# A nanobody against a 2'-5' RNA ligase family protein

The target is a 2'-5' RNA ligase family protein from Alphaproteobacteria, possibly a single domain of a larger chain.

Target sequence: MLVIVSRLDIGAADRKWIEGIRRDHDPQRAIIDAHFTHVFPFAFSSTAEVISHAATIAASTDVVTFQLSKAAAVRDATAPRSLVFLLPTEGELEIRRLHDRLYSGVLAPMLRADIPFVSHVTVAAFDRNDEAERMARELEPFNTQGKLTAMDLLEFDGATVTELHRFQFR

The binder is a nanobody (VHH) of 115 residues.

Starting design: EVQLVESGGGLVQAGESLRLSCAASGSLDKFIQAGWYRQPPGKQREGVAAIKYDGSTSYAESVKGRFAISKANAKNTVYLQMNSLRPEDTAVYYCKVWEDKKTYWGQGTQVTVSS

Co-folded model of the target and the binder:
């Protein structure tokens, strides 16, 4: 399975805070660090075509300045669990535009129309929704400012993540 | 084990100021974050202000511009300066400190703002 993400360029205190939450509550903590997902997991026959497409999009994408300052509990569409998201209060439109541009050309058929896009950073998963809601309330107030300077094409085999290519933004 | 003791609560009139203090029994240099939370009568506890170990601060929208969180690491104390108090600020105020693996809560201090 392939995926396209951006990792966070954030200050040390914010990184320690986010990764500390994830260490205790995020099943993916050991697989990948905190990130935005731009293109959700998909199967594709030609990695070279994906790389060429993503490189074109990245070449016309400016560095995204963002602020995370809201948290929400969200029921996972794919598993019986609830997630805690950190949501961008600045940079959301830029991230949405990047997502929309990536789901064009060779990747247009990969768009999952049944899952609405919400730009987010996942920090926790809980079996119970009330626990996720409590965490989301108790995480606020916070203010994490940062940048997205690149995106990564990753391969996920069920247990490990392999970085196939990094695309710098302009 | 870290113990937190809040002080500075009381009864004040609307428009007045209060300063809450939270004395920690351990060093604040080692904590990732400290914060103030409040529980208004009949409502769930809500976040008010937070300060990370690097000094960066965050505020609930309802208190932004009126309240200021700070810390004095040499005194192991976190402060909440509350200005321009309103009746809706009436609550029990709790100090919270998050050390990497553990969260500690104080016992709370009552703040009552009369109109």
């Amino acid at each position: 399975m392939l995926v396209i993400v951006s990792r966070l360029d954030i200050g040390a205190a914010d990184r320690k805070w986010i990764e500390g939450i994830r260490r205790d509550h995020d099943p993916q903590r050991a697989i990948i660090d905190a990130h935005f997902t731009h293109v959700f997991p998909f199967a594709f026959s030609s990695t070279a075509e994906v790389i060429s497409h993503a490189a074109t999009i990245a070449a016309s994408t400016d560095v995204v300045t963002f602020q995370l300052s809201k948290a929400a509990a969200v029921r996972d569409a794919t598993a019986p669990r609830s997630l805690v998201f950190l949501l961008p209060t600045e940079g959301e439109l830029e991230i949405r535009r990047l997502h929309d541009r990536l789901y064009s050309g060779v990747l247009a058929p990969m768009l999952r129309a049944d899952i609405p896009f919400v730009s987010h950073v996942t920090v926790a998963a809980f079996d119970r929704n009330d626990e996720a809601e409590r965490m989301a309330r108790e995480l606020e107030p916070f203010n994490t400012q940062g940048k997205l300077t690149a995106m990564d094409l990753l391969e996920f085999d069920g247990a490990t993540v392999t970085e196939l290519h990094r695309f710098q933004f302009r | 084990e870290v113990q937190l003791v809040e002080s500075g609560g009381g009864l004040v009139q609307a428009g007045e100021s209060l300063r809450l203090s939270c004395a920690a029994s351990g060093s604040l240099d080692k904590f990732i974050q400290a914060g103030w939370y409040r529980q208004p009568p009949g409502k769930q506890r809500e976040g008010v202000a937070a300060i990370k170990y690097d000094g960066s601060t965050s505020y609930a929208e309802s208190v932004k511009g009126r309240f200021a969180i700070s810390k004095a690491n040499a005194k192991n104390t976190v402060y909440l300066q509350m200005n321009s108090l309103r009746p809706e600020d009436t609550a029990v105020y709790y100090c919270k400190v998050w050390e990497d693996k553990k969260t500690y809560w104080g016992q709370g201090t009552q703040v009552t703002v009369s109109s």

The site has two parts. One is a helical stretch of the target from Ala12 to Asp24, which includes Lys16 and Trp17. The other runs from Arg137 to Asn143, passing from a helix into a loop. Residues are numbered sequentially along each chain, not by an antibody scheme.

All structures and outcomes here are computed predictions, and none has been checked by experiment. Each candidate is made from, and compared with, the working design, meaning the best one so far.

## Candidate 1: W98F

Predicted binding strength for the W98F variant is higher than for the starting design. In CDR3, Phe98 lies against the target's Trp17, Gly20 and Ile21, as tryptophan does. Nearby, binder Lys101 gains contact with target Asp24, while the backbone of binder Asp100 loses its hydrogen bond to target Arg23. The smaller ring may fit this helical surface more comfortably. The candidate becomes the working design.

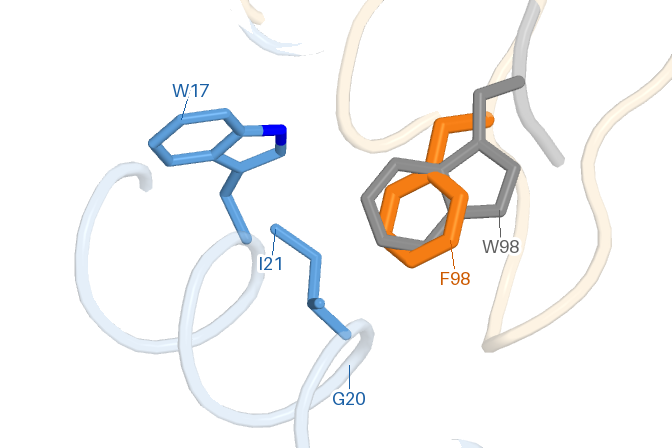
W98F beside target Trp17, Gly20 and Ile21, with the old side chain in gray, the new one in orange and the target's residues in blue. Here and below, any dashes link polar atoms that lie close in one sampled model; a bond that most other predictions lack is treated as absent in the text.

## Candidate 2: Q33R

The predicted effect of Q33R on binding is unfavorable. This CDR1 position keeps its contact with target Trp17, and arginine adds a hydrogen bond to the backbone of target Pro141. Binder Lys52 also gains a bond to the target's Asn143 backbone. However, binder Lys52, Asp54 and Phe98 lose contact with target Trp17, Ala13 and Ile21, respectively. The lost packing may outweigh the new bonds, and the substitution is set aside.

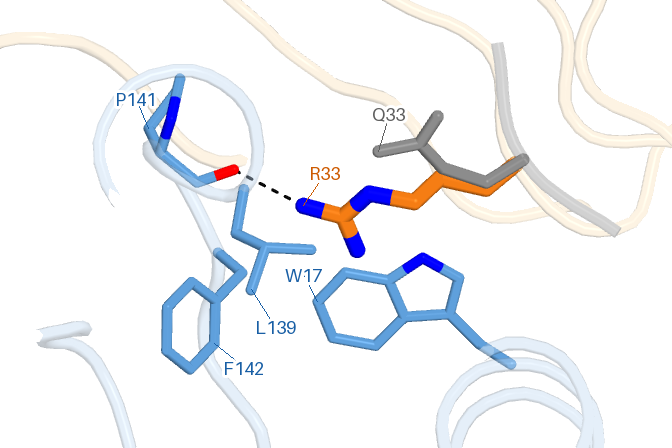
Q33R with target Trp17, Leu139, Pro141 and Phe142.

## Candidate 3: K30G, Q33R, K52L and D100E

Introduced together, K30G, Q33R, K52L and D100E produce a predicted gain in binding. Binder position 30 has no stable target contact before or after. Arg33 rests on target Trp17 and now hydrogen-bonds to the backbone of both Leu139 and Pro141. In CDR2, Leu52 retains lysine's contacts with target Ala13, Asp14 and Trp17 but gives up the salt bridge to Asp14.

In CDR3, Glu100 trades aspartate's salt bridge with target Arg23 for one with Lys16, which it also packs against, and its backbone bonds to Arg23. Binder Lys101 loses contact with target Arg23 and Asp24.

Since Q33R alone is unfavorable, context evidently matters. Perhaps removing the charge of binder Lys52 helps accommodate arginine, but no single substitution can be credited. All four are carried forward.

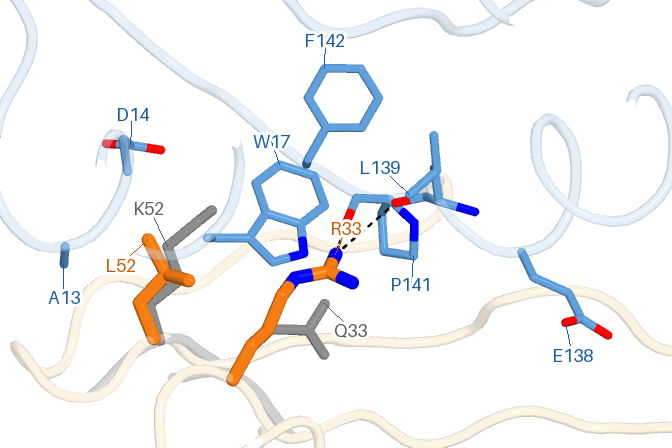
K52L and Q33R with target Ala13, Asp14, Trp17, Glu138, Leu139, Pro141 and Phe142.

## Candidate 4: K102G

The K102G variant is expected to bind more strongly than the working design. Neither lysine nor glycine at this CDR3 position makes a persistent target contact, so the contacts do not explain the gain. An effect on the loop's conformation is possible. Gly102 joins the working design.

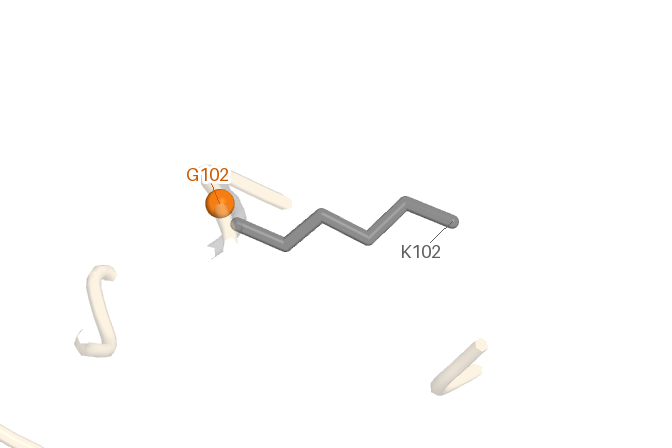
K102G, with no target residue close enough to be drawn.

## Candidate 5: D54R

The computed effect of D54R on binding is unfavorable. Both side chains touch target Ala13 from CDR2, but elsewhere the hydrogen bond between framework Gln44 and target Arg137 disappears. The local contacts offer no clear cause, and Asp54 stays.

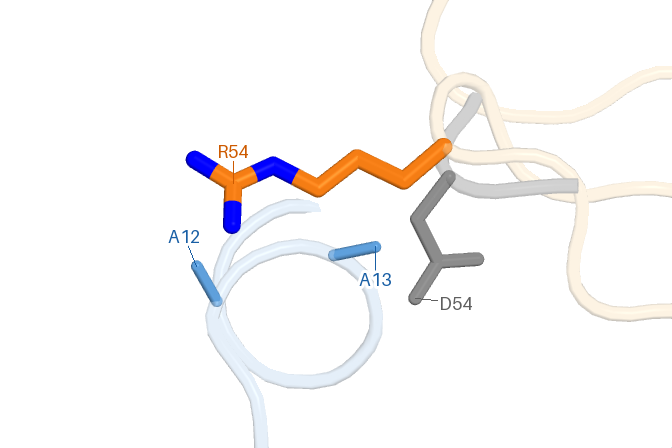
D54R near target Ala12 and Ala13.

## Candidate 6: I32P

Placed in the working design, I32P produces a large predicted loss in binding. Ile32 in CDR1 packs against target Lys16 and Trp17, whereas proline reaches only Lys16. Losing the hydrophobic contact with the indole ring probably contributes, and proline may also constrain the loop unfavorably. Ile32 is retained.

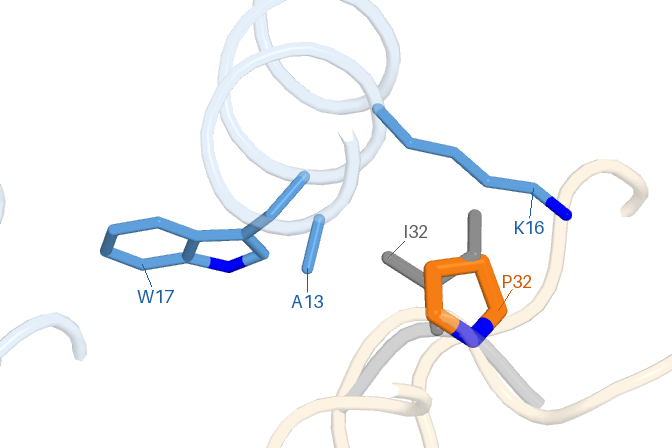
I32P with target Ala13, Lys16 and Trp17.

## Candidate 7: K101I

Modelled binding strength for the K101I variant is about level with the working design. In this background, neither side chain at this CDR3 position engages the target consistently, which may explain why exchanging a charge for a hydrophobic group matters little. Lys101 remains.

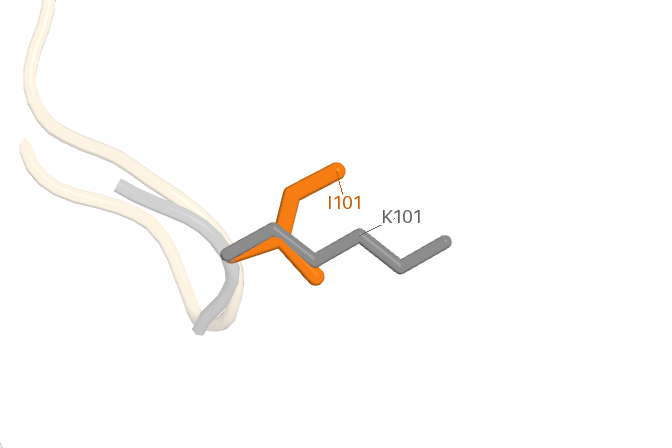
K101I, with no target residue near enough to appear.

## Candidate 8: F98Y

The predicted effect of F98Y on binding is essentially null. Tyrosine keeps the packing against target Trp17 and Gly20, loses that against Ile21, and hydrogen-bonds to the backbone of Gly20 and Ile21. The new bonds may just offset the lost packing and the cost of taking a hydroxyl out of water. The working design keeps Phe98.

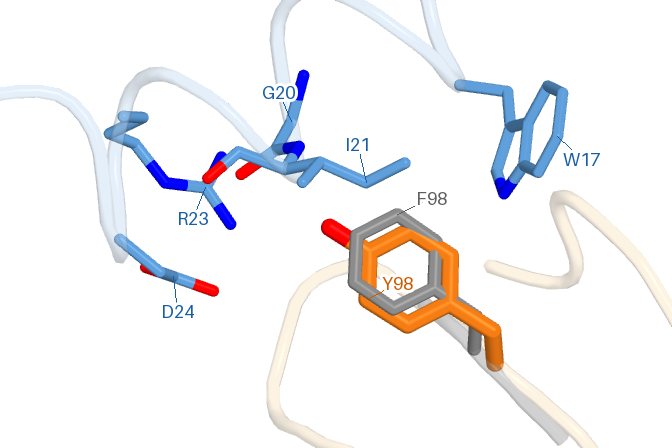
F98Y with target Trp17, Gly20, Ile21, Arg23 and Asp24.

## Candidate 9: R33I

Introducing R33I produces a large computed loss in binding. Binder Arg33 spans the two parts of the site, from target Trp17 to the backbone of Leu139 and Pro141. With isoleucine, the complex cannot be modelled reliably, so no new contacts can be described. A short, branched hydrocarbon cannot donate arginine's hydrogen bonds, which is a plausible cause. Arg33 stays.

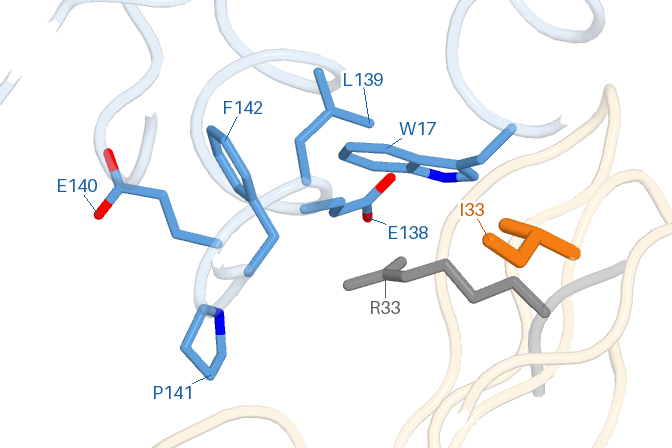
R33I with target Trp17 and the segment from Glu138 to Phe142.

## Candidate 10: R33K

Predicted binding strength for the R33K variant roughly matches that of the working design. Lysine reproduces both the packing on target Trp17 and the bonds to the Leu139 and Pro141 backbone. In this background, a long chain ending in a positively charged donor appears sufficient. The working design is unchanged.

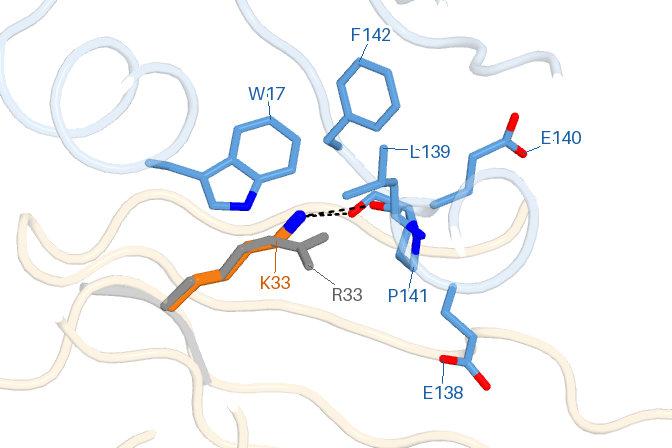
R33K beside target Trp17 and residues Glu138 through Phe142.

## Candidate 11: F98G

The modelled effect of F98G on binding is unfavorable. Removing the binder's ring eliminates its packing against target Trp17, Gly20 and Ile21, and glycine makes no lasting contact in its place. This surface seems to benefit from aromatic cover, so Phe98 is kept.

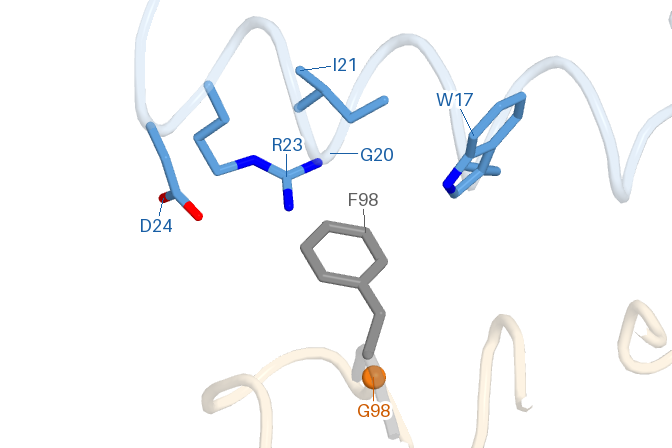
F98G with target Trp17, Gly20, Ile21, Arg23 and Asp24.

## Candidate 12: R33F

In the working design, R33F produces a large predicted loss in binding. Phenylalanine still touches target Trp17 but forms neither bond to the Leu139 and Pro141 backbone. Taken with the isoleucine and lysine variants, this suggests that hydrophobic contact alone is insufficient here. Arg33 is retained.

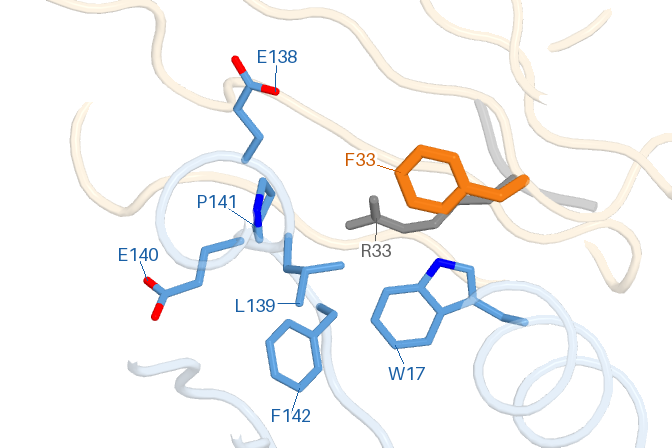
R33F with target Trp17 and the stretch from Glu138 to Phe142.

## Candidate 13: L52F

The L52F variant is expected to bind far more weakly than the working design. Phenylalanine keeps leucine's contacts with target Ala13 and Trp17 but loses Asp14. Binder Asp54 also parts from target Ala13, and binder Ser58 loses its bond to the target's Asn143 backbone. The rigid, bulkier ring may displace CDR2. Leu52 remains.

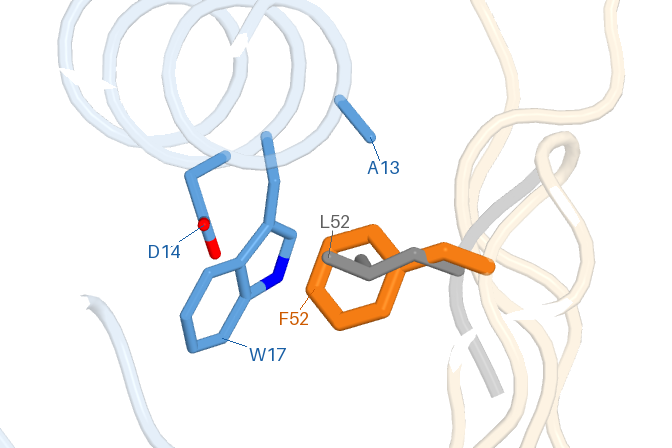
L52F with target Ala13, Asp14 and Trp17.

## Candidate 14: I32V, A50S, D54W and F98T

The combined effect of I32V, A50S, D54W and F98T on predicted binding is strongly unfavorable. Beforehand, binder Ile32 contacts target Lys16 and Trp17, Ala50 grazes Pro141, Asp54 touches Ala13, and Phe98 covers Trp17, Gly20 and Ile21. Afterward, no dependable binding arrangement emerges. Shrinking two side chains around target Trp17 may contribute, but the individual effects cannot be separated. None of the four is adopted.

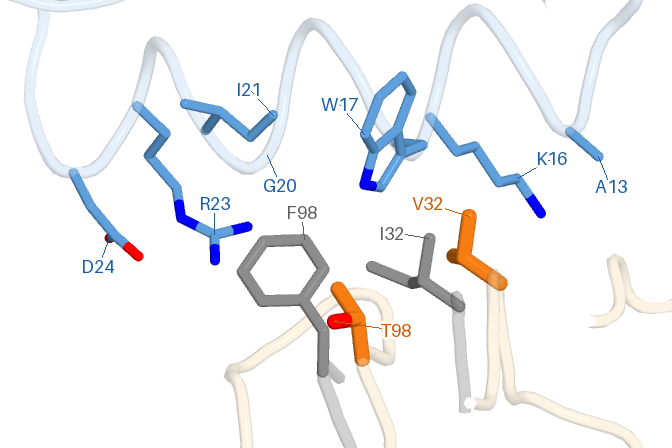
I32V and F98T with target Ala13, Lys16, Trp17, Gly20, Ile21, Arg23 and Asp24.

## Candidate 15: I32Q

Introduced into the working design, I32Q produces a predicted loss in binding. Like proline, glutamine keeps the contact with target Lys16 and loses Trp17. The bond from binder Gln44 to target Arg137 also disappears. Both replacements suggest that isoleucine's hydrophobic contact with the indole matters, and Ile32 stays.

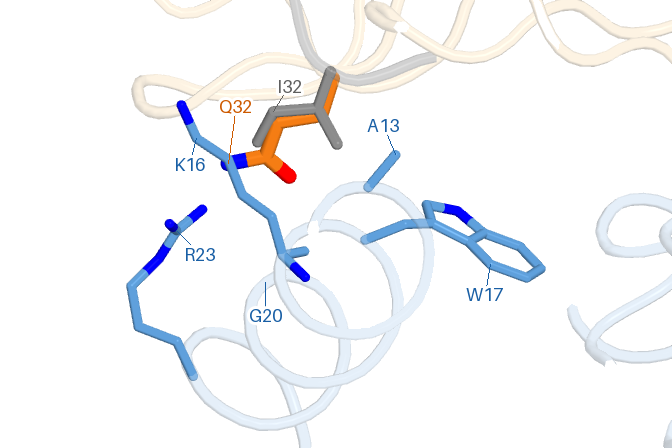
I32Q with target Ala13, Lys16, Trp17, Gly20 and Arg23.

## Candidate 16: A50Y

Computed binding strength for the A50Y variant is far lower than for the working design. Where alanine in CDR2 only brushes target Pro141, tyrosine packs against Pro141 and Phe142 and bonds to the Asn143 backbone. Yet binder Leu52 loses target Trp17, and framework Trp105 loses target Glu138. The large ring may gain its own contacts by wedging others apart. Ala50 is kept.

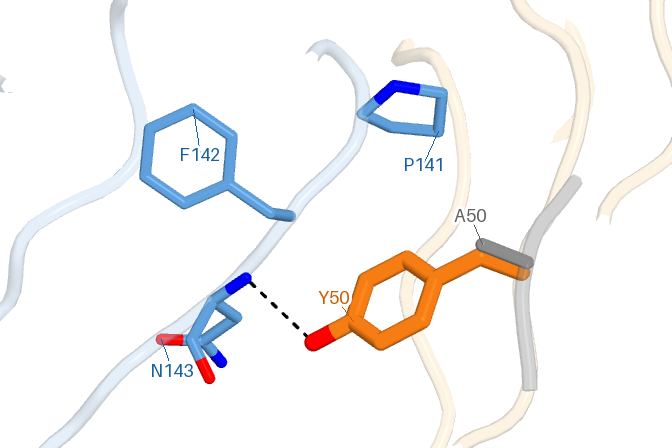
A50Y with target Pro141, Phe142 and Asn143.

## The resulting design

The best design overall is candidate 4, which carries K30G, Q33R, K52L, W98F, D100E and K102G. Its predicted binding is far better than that of the starting design, and its interface is modelled with confidence.

Final sequence: EVQLVESGGGLVQAGESLRLSCAASGSLDGFIRAGWYRQPPGKQREGVAAILYDGSTSYAESVKGRFAISKANAKNTVYLQMNSLRPEDTAVYYCKVFEEKGTYWGQGTQVTVSS

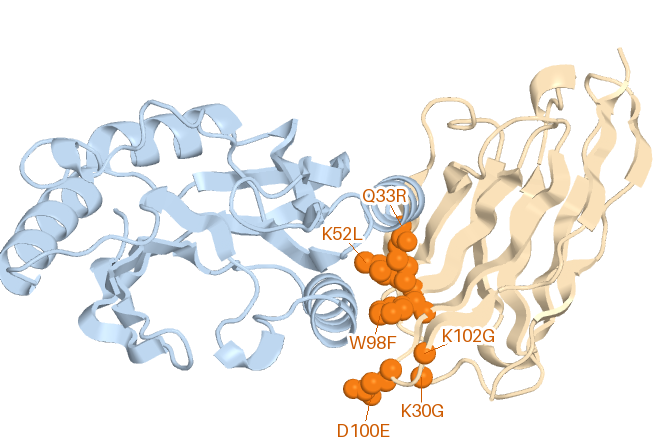
The whole final complex, with the target in pale blue, the binder in pale orange and the side chains that differ from the start as orange spheres.

## What the target wants from a binder

The predictions favor surrounding target Trp17 with binder positions 32, 33, 52 and 98. Position 32 does best with hydrophobic isoleucine, and position 98 with a single aromatic ring, phenylalanine or tyrosine. Leucine suits position 52, although its benefit is not isolated. Alongside Leu52, position 33 calls for arginine or lysine, which can lie against target Trp17 while bonding to the backbone of Leu139 and Pro141.

Other contacts complete the modelled interface. In the CDRs, Tyr53 and Asp54 meet target Ala13, Ser58 engages Pro141 through Asn143, and Glu100 contacts Lys16 and Arg23. From the framework, Gln44 bonds to target Arg137, while Tyr37, Arg45 and Trp105 gather around target Glu138, with Arg45 forming a salt bridge. Glycine is favored over lysine at binder position 102, for reasons the contacts do not reveal.

The predictions argue against proline or glutamine at binder position 32, purely hydrophobic side chains at 33, aromatic bulk at 50 or 52, arginine at 54 and glycine at 98. Above all, they disfavor new contacts bought at the expense of the packing around target Trp17.